# Minibinder replacements against a RING-type E3 ubiquitin transferase

The target is a RING-type E3 ubiquitin transferase from the gambiae species complex: MPTFLKCDLCDKFCLALGDNDQNRRHKASCISAQVQEIDKVFSRKKTCAICLEVVLEKNPPAERRFGILPKCKHTFCVSCIKTWRSTTEYPETLRKGCPICRVHSSFFFPCKVWAEDEREKKRQYAIYRSILKKIDCKRYNQGAGACPFGERCHFRHGRAAEVTICI

The starting minibinder is: NQYRREMREMRADLRMNRFALEKYEAMLKGDSEEARMLRRIIRKLERLIEELLEEIPPDPELEREDEELEREVDREWRRDVYGVQ

In silico complex, binder last:
């Protein structure tokens, strides 16, 4: 009689005897999901230095993202750092500096978990970039348009008759 | 070929998750109920990761490819953050 075994991580009876490859894939996926929940636990106390709200408690839920500056450890929500950097009343050198310490970061990136040291930021940035590379660039329009960023564009530049998956 | 690529990606994900768990375990302080629960969960995940990694032995050629990809990620990071080539 074929039986299903319980996965200790999700408590579902989804592990099939005799299908080690599928069971391994499921377990790896469950581990990743649990680590993501732990990421959130360690991020949940972080407060935006501008609006003073706990980032992961903001409403609506789409606001629950950090705006990560590569070169400093000050914490901001995406909306606050985006607004700061979009202020045309200030010169670019001030706008691209951290609002708190003035250290210059040429860009910020959104992240649903807090990343503080360079290794953590590099990991999350690589994940963010890989996600963007799966989205077709509207300016490039599958080769029909011109993207002003060219090879520096973070979005996918695939042609309509030939789709290139950027890794 | 597709299977080898899948196994490489699974190993890379497991190693990344192990690194994150080791960091979180070191960050936990005290003996609160929440801290004890997180330590138990983290240690359980670490054991499962080790079990899976033993089932998926490294492929030396794919490991070299992963190292080159990691250098490429590092170059992109340094270019985007520091403006160097």
């Amino acid at each position: 009689m074929p039986t299903f075994l319980k996965c200790d991580l999700c408590d579902k009876f989804c592990l099939a005897l005799g299908d080690n490859d599928q069971n391994r894939r499921h377990k790896a996926s469950c581990i990743s999901a649990q680590v993501q929940e732990i990421d959130k636990v360690f991020s949940r106390k972080k407060t935006c230095a501008i609006c003073l709200e706990v980032v992961l408690e903001k409403n609506p839920p789409a606001e629950r993202r950090f705006g990560i500056l590569p070169k400093c450890k000050h914490t901001f929500c995406v909306s606050c750092i985006k607004t700061w950097r979009s202020t045309t009343e200030y010169p670019e050198t001030l706008r691209k500096g951290c609002p708190i310490c003035r250290v210059h970061s040429s860009f910020f990136f959104p992240c649903k978990v807090w990343a503080e040291d360079e290794r953590e930021k590099k990991r999350q940035y690589a994940i963010y970039r890989s996600i963007l590379k799966k989205i077709d660039c509207k300016r490039y329009n599958q080769g029909a348009g011109a993207c002003p960023f060219g090879e520096r564009c973070h979005f996918r530049h695939g042609r309509a008759a030939e789709v290139t998956i950027c890794i | 070929n597709q299977y080898r690529r899948e196994m490489r990606e699974m190993r890379a994900d497991l190693r990344m998750n192990r690194f994150a768990l080791e960091k979180y375990e070191a960050m936990l302080k005290g003996d609160s109920e929440e801290a004890r629960m997180l330590r138990r969960i983290i240690r359980k995940l670490e054991r499962l990761i080790e079990e899976l990694l033993e089932e998926i032995p490294p492929d030396p050629e794919l490991e070299r490819e992963d190292e080159e990809l990691e250098r490429e990620v590092d170059r992109e990071w340094r270019r985007d953050v520091y403006g160097v080539q």

Every structure and effect on binding here comes from prediction rather than a laboratory test.

1. How should Y24H, in the binder's first helix, affect binding? It is likely comparable to the start, which remains the parent, the best design so far. Tyrosine rests against target I38, D39 and F42 and hydrogen-bonds to D39. The smaller histidine ring keeps that bond and still touches I38 and F42.

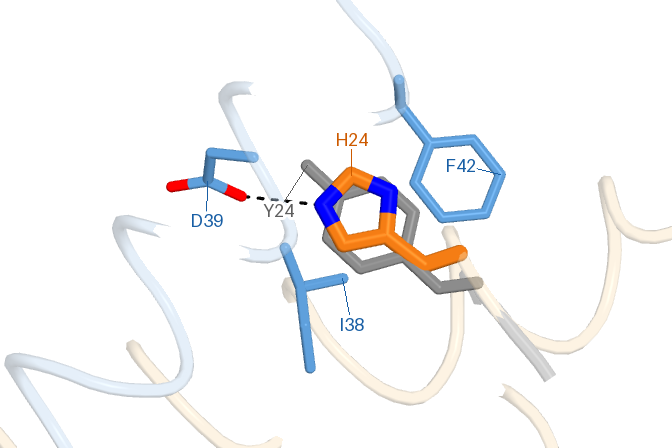
Y24H beside target I38, D39 and F42, with the old side chain gray, the new one orange and target residues blue. In every panel, a dashed line is a polar contact in that particular model; the text follows the consensus of the predictions, so the two can differ.

2. Is Y24F an upgrade? No, more of a predicted sidegrade, and the parent stays. Phenylalanine covers the same target residues but has no hydroxyl to offer D39, so that hydrogen bond seems dispensable.

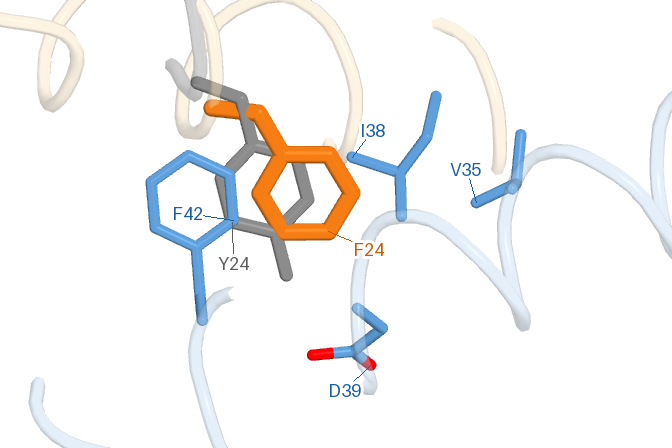
Y24F with target V35, I38, D39 and F42.

3. Is K23R, also in helix 1, a gain, a loss or neutral? Neutral, by prediction, so it is not kept. Lysine forms a salt bridge with target E120, and arginine pairs with D117 instead, plausibly an even trade.

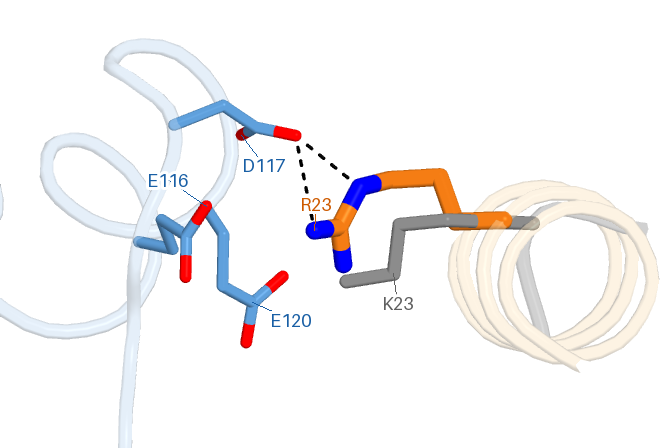
K23R near target E116, D117 and E120.

4. What should we expect from Y3S and K23M in helix 1, with E34H in helix 2? Binding is likely similar, and the parent stands. Serine gives up the hydrogen bond to target D21, histidine loses the salt bridge to R44, and methionine touches E120 without pairing charges. Binder L38 newly meets target I38 and F42, which may compensate.

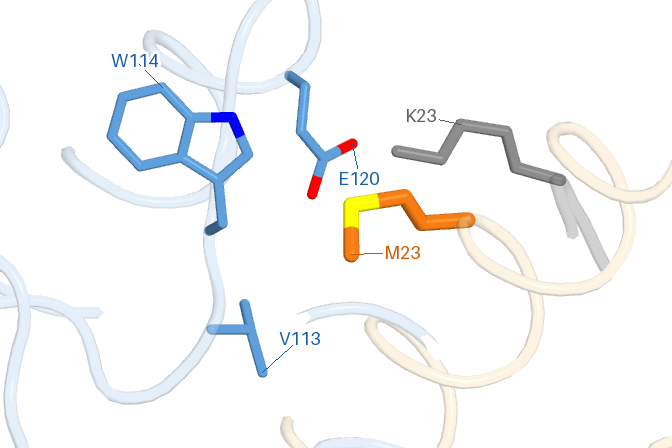
K23M near target V113, W114 and E120, with the old binder laid onto the new pose.

5. Do N17H and L21A in helix 1, together with E34D, make an upgrade? No, a computed sidegrade, which is set aside. Histidine trades asparagine's hydrogen bond to target S32 for packing across I31, S32 and V35. Alanine no longer reaches V35, nor aspartate R44. The broader ring may offset the shortened side chains.

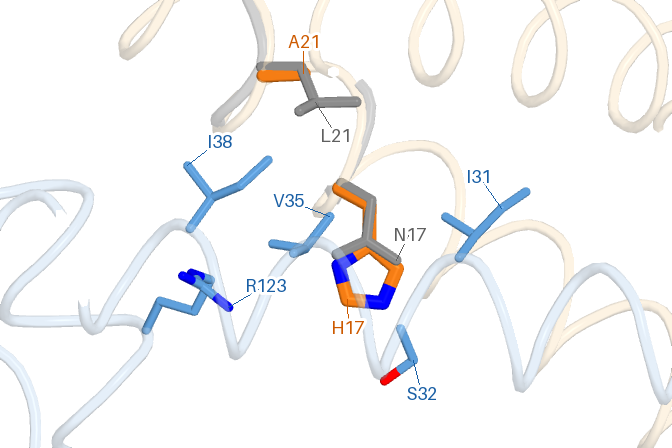
N17H and L21A with target I31, S32, V35, I38 and R123.

6. Where does Y24H fall when joined by D80E in helix 3: gain, loss or neutral? A predicted gain, and this mutant becomes the parent. H24 preserves tyrosine's contacts. The longer acid at 80 leaves target Y125 and R129, hydrogen-bonds to S106 and K71, and lies against P70 and S105, while binder E72 picks up R129. Since Y24H alone was neutral, D80E probably matters, though perhaps only in combination.

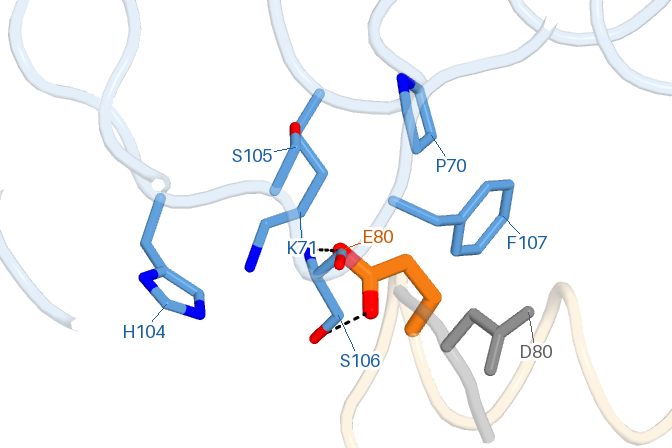
D80E among target P70, K71, H104, S105, S106 and F107, with the old binder laid onto the new pose.

7. How should A12Y, in helix 1, compare with this parent? Binding is likely improved, and the replacement is carried forward. Alanine has no steady contact, whereas tyrosine reaches target S130. The large ring presumably extends the interface at its edge.

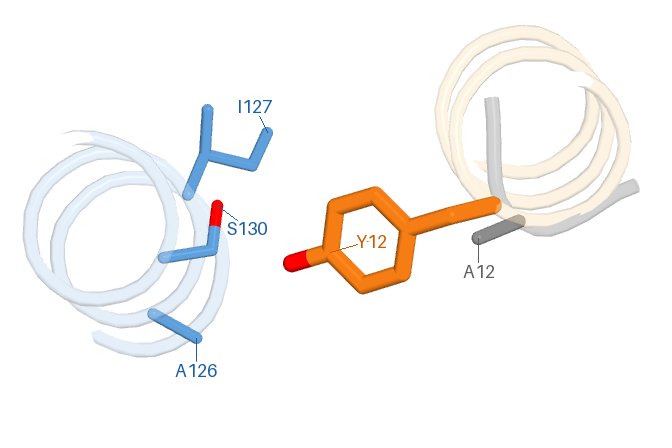
A12Y near target A126, I127 and S130.

8. Are E9D and Y12F in helix 1, plus A35E in helix 2, an upgrade? No, a predicted downgrade, so we keep the parent. Aspartate retains the salt bridge to target K134, phenylalanine adds I131 and K134 to its S130 contact, and position 35 stays off the target. These contacts do not explain the decline.

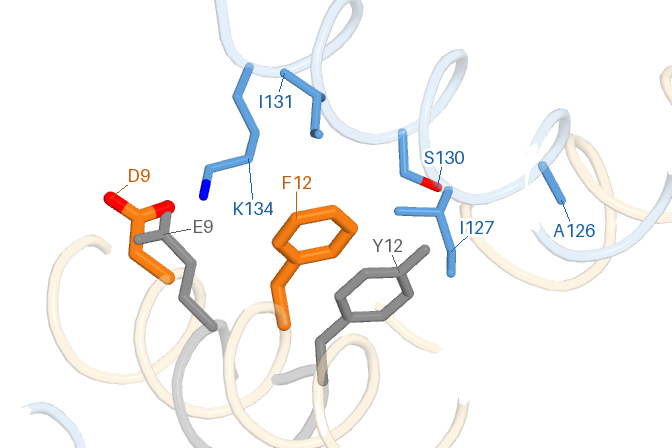
Y12F and E9D with target A126, I127, S130, I131 and K134.

9. Would you call I49F with E55Y, both in helix 2, a gain, a loss or neutral? The prediction is a loss, and both are dropped. Phenylalanine meets target I31 as isoleucine did, and tyrosine leans on R24, which glutamate only grazed. Yet binder I56 loses R24, and Y3 its hydrogen bond to D21. The added bulk may unsettle this end of the interface.

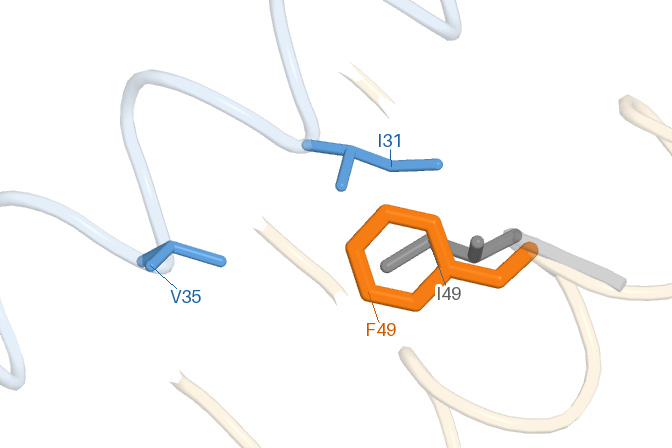
I49F beside target I31 and V35.

10. What is the expected effect of E72H with E76D in helix 3? Binding is likely impaired, and the parent stays. Both glutamates form salt bridges with target R129. Histidine loses contact, while the shorter aspartate keeps its bridge but lacks glutamate's hydrogen bond to Y125. Weaker pairing with R129 is a plausible cause.

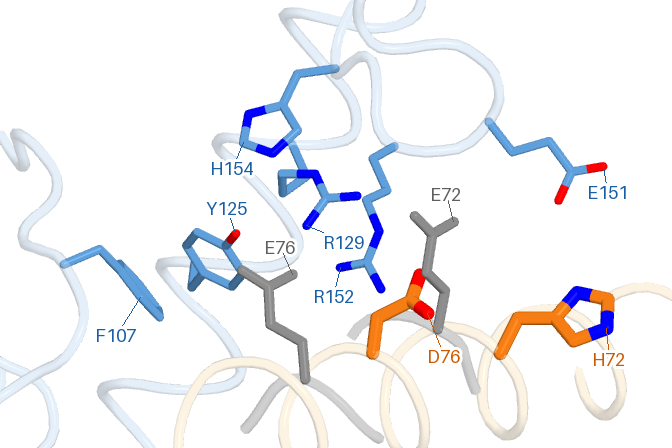
E76D and E72H near target F107, Y125, R129, E151, R152 and H154.

11. Is E72Y by itself an upgrade? No, it is modelled as a downgrade and discarded. The salt bridge to target R129 becomes a glancing touch, and binder E9 and Y12 slip off K134 and S130. Both uncharged replacements at 72 suggest that this parent benefits from an acid there.

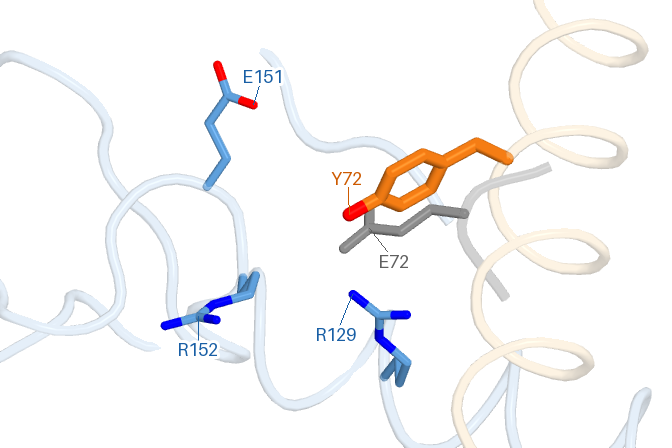
E72Y near target R129, E151 and R152.

12. Do M10L in helix 1 and L45F and E55K in helix 2 amount to a gain, a loss or no change? A large predicted loss, so the parent is retained. Methionine lies across target R24, R25 and A28, but branched leucine holds none of them. Lysine puts a positive charge where glutamate brushed R24, and makes no steady contact. F45 keeps leucine's partners, target L9, I31 and Q34, so suspicion falls on the other two, although neither is isolated.

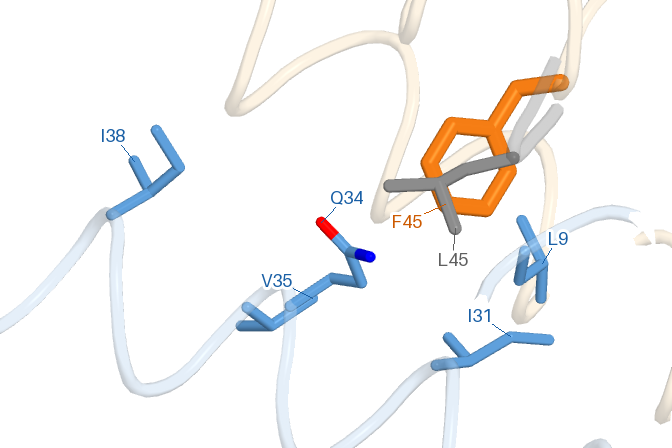
L45F with target L9, I31, Q34, V35 and I38.

13. How should M27K in helix 1, L48V in helix 2 and P57R in the following loop fare? Binding is likely improved, giving a new parent. Lysine's hydrocarbon stem keeps methionine's contact with target F42, while its charged tip pairs with E120. Valine touches I31 as well as L9, and position 57 remains out of contact. Binder N17 gains a hydrogen bond to target R123, though Y12 leaves S130. The new salt bridge is an attractive explanation, but the credit cannot be divided.

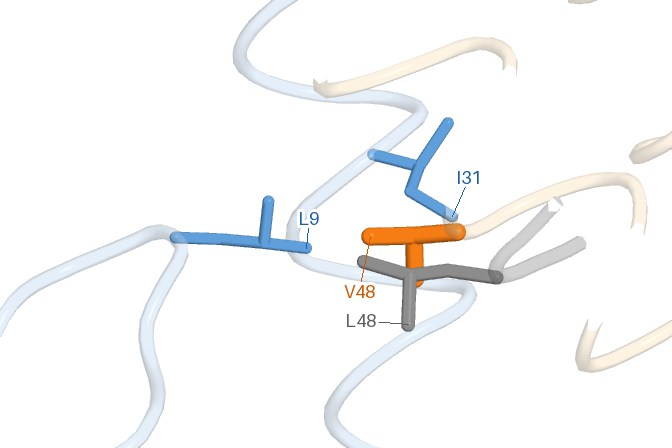
L48V beside target L9 and I31.

14. Is L28T, in the loop after helix 1, an upgrade when combined with E34Y and E55Q? No, a steep predicted downgrade, and it is not kept. In the parent, L28 rests on target F42, and the glutamates pair with R44 and R24. The mutant cannot be placed reliably on the target, so its contacts are unknown. Removing a hydrophobic contact and both charges may be too much, although earlier mutants tolerated losing the R44 bridge.

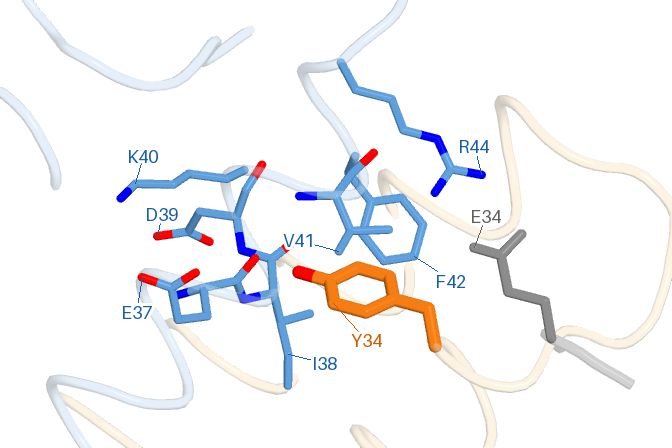
E34Y near target E37, I38, D39, K40, V41, F42 and R44, with the mutant laid onto the earlier design's pose.

15. Is F19Q, in helix 1, a gain, a loss or neutral? Neutral in the prediction, leaving the parent in place. Phenylalanine lies against target R119 and E120, while glutamine only skims R119. Binder K23 gains a salt bridge to E120, and this charged patch apparently does not need the ring.

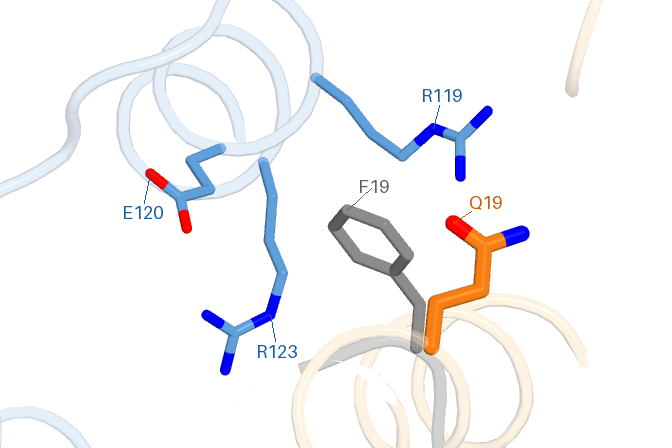
F19Q near target R119, E120 and R123.

16. What should L45F with E76K do to binding? It is likely comparable, so neither is adopted. Phenylalanine keeps target Q34 and exchanges I31 for L9 and I38. Lysine abandons the salt bridge to R129. That bridge may be expendable, or the new packing may mask its loss.

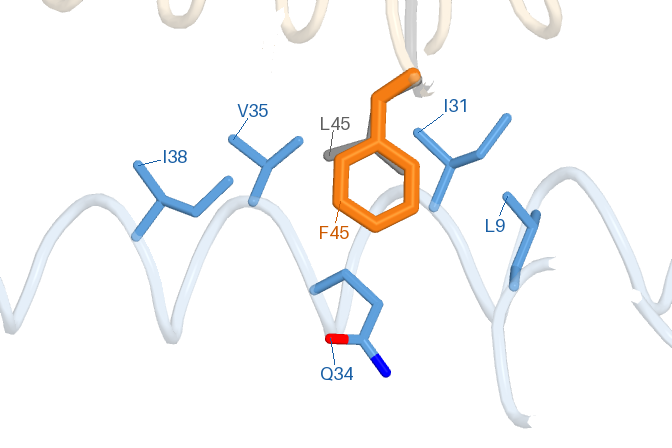
L45F among target L9, I31, Q34, V35 and I38.

17. Is H24S with L45V an upgrade? No, a predicted sidegrade, and the parent stands. Serine keeps only target F42, giving up I38 and the hydrogen bond to D39, while valine still meets I31 and Q34. Both positions appear to accept smaller side chains.

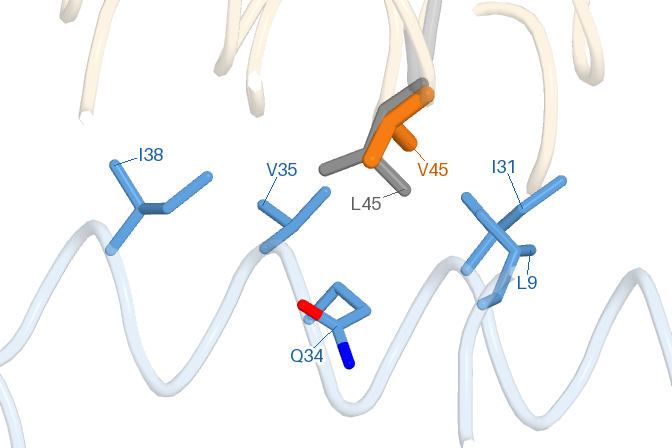
L45V with target L9, I31, Q34, V35 and I38.

The best design is mutant 13, which carries A12Y, Y24H, M27K, L48V, P57R and D80E and is predicted to bind far better than the start: NQYRREMREMRYDLRMNRFALEKHEAKLKGDSEEARMLRRIIRKLERVIEELLEEIRPDPELEREDEELEREVDREWRREVYGVQ

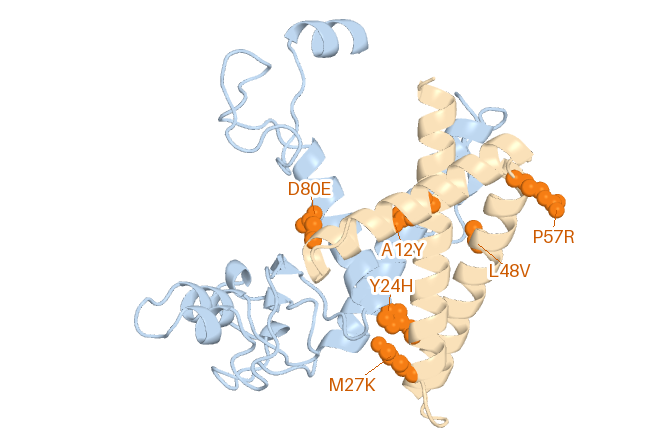
The final complex, with the target pale blue, the binder pale orange and side chains that differ from the start as orange spheres.

What, then, does this target want? The predictions favor hydrophobic side chains along its helical face: binder M10 against target R24, R25 and A28, binder L45, V48 and I49 around I31, and binder L28 on F42. In the confidently modelled final complex, binder W77, V81 and Y82 cover another patch around target P70, K71, F107, E118 and Y125, though these three were never varied.

Around that packing, the predictions favor complementary charges: binder K27 between target F42 and E120, binder E55 by R24, and acids in helix 3 facing R129. Binder E80 and Y12 arrived with predicted gains, but in the final model E80 has returned to aspartate's original partners and Y12 has no steady contact, so their roles are uncertain.

Binder positions 19, 23, 24 and 45 look tolerant. The predictions argue against removing the acid at 72, at least while it pairs with R129, and against the combinations that replace M10, L28, I49 or E55. Every mutant lacking E55 is predicted to bind worse, although each carries other replacements too.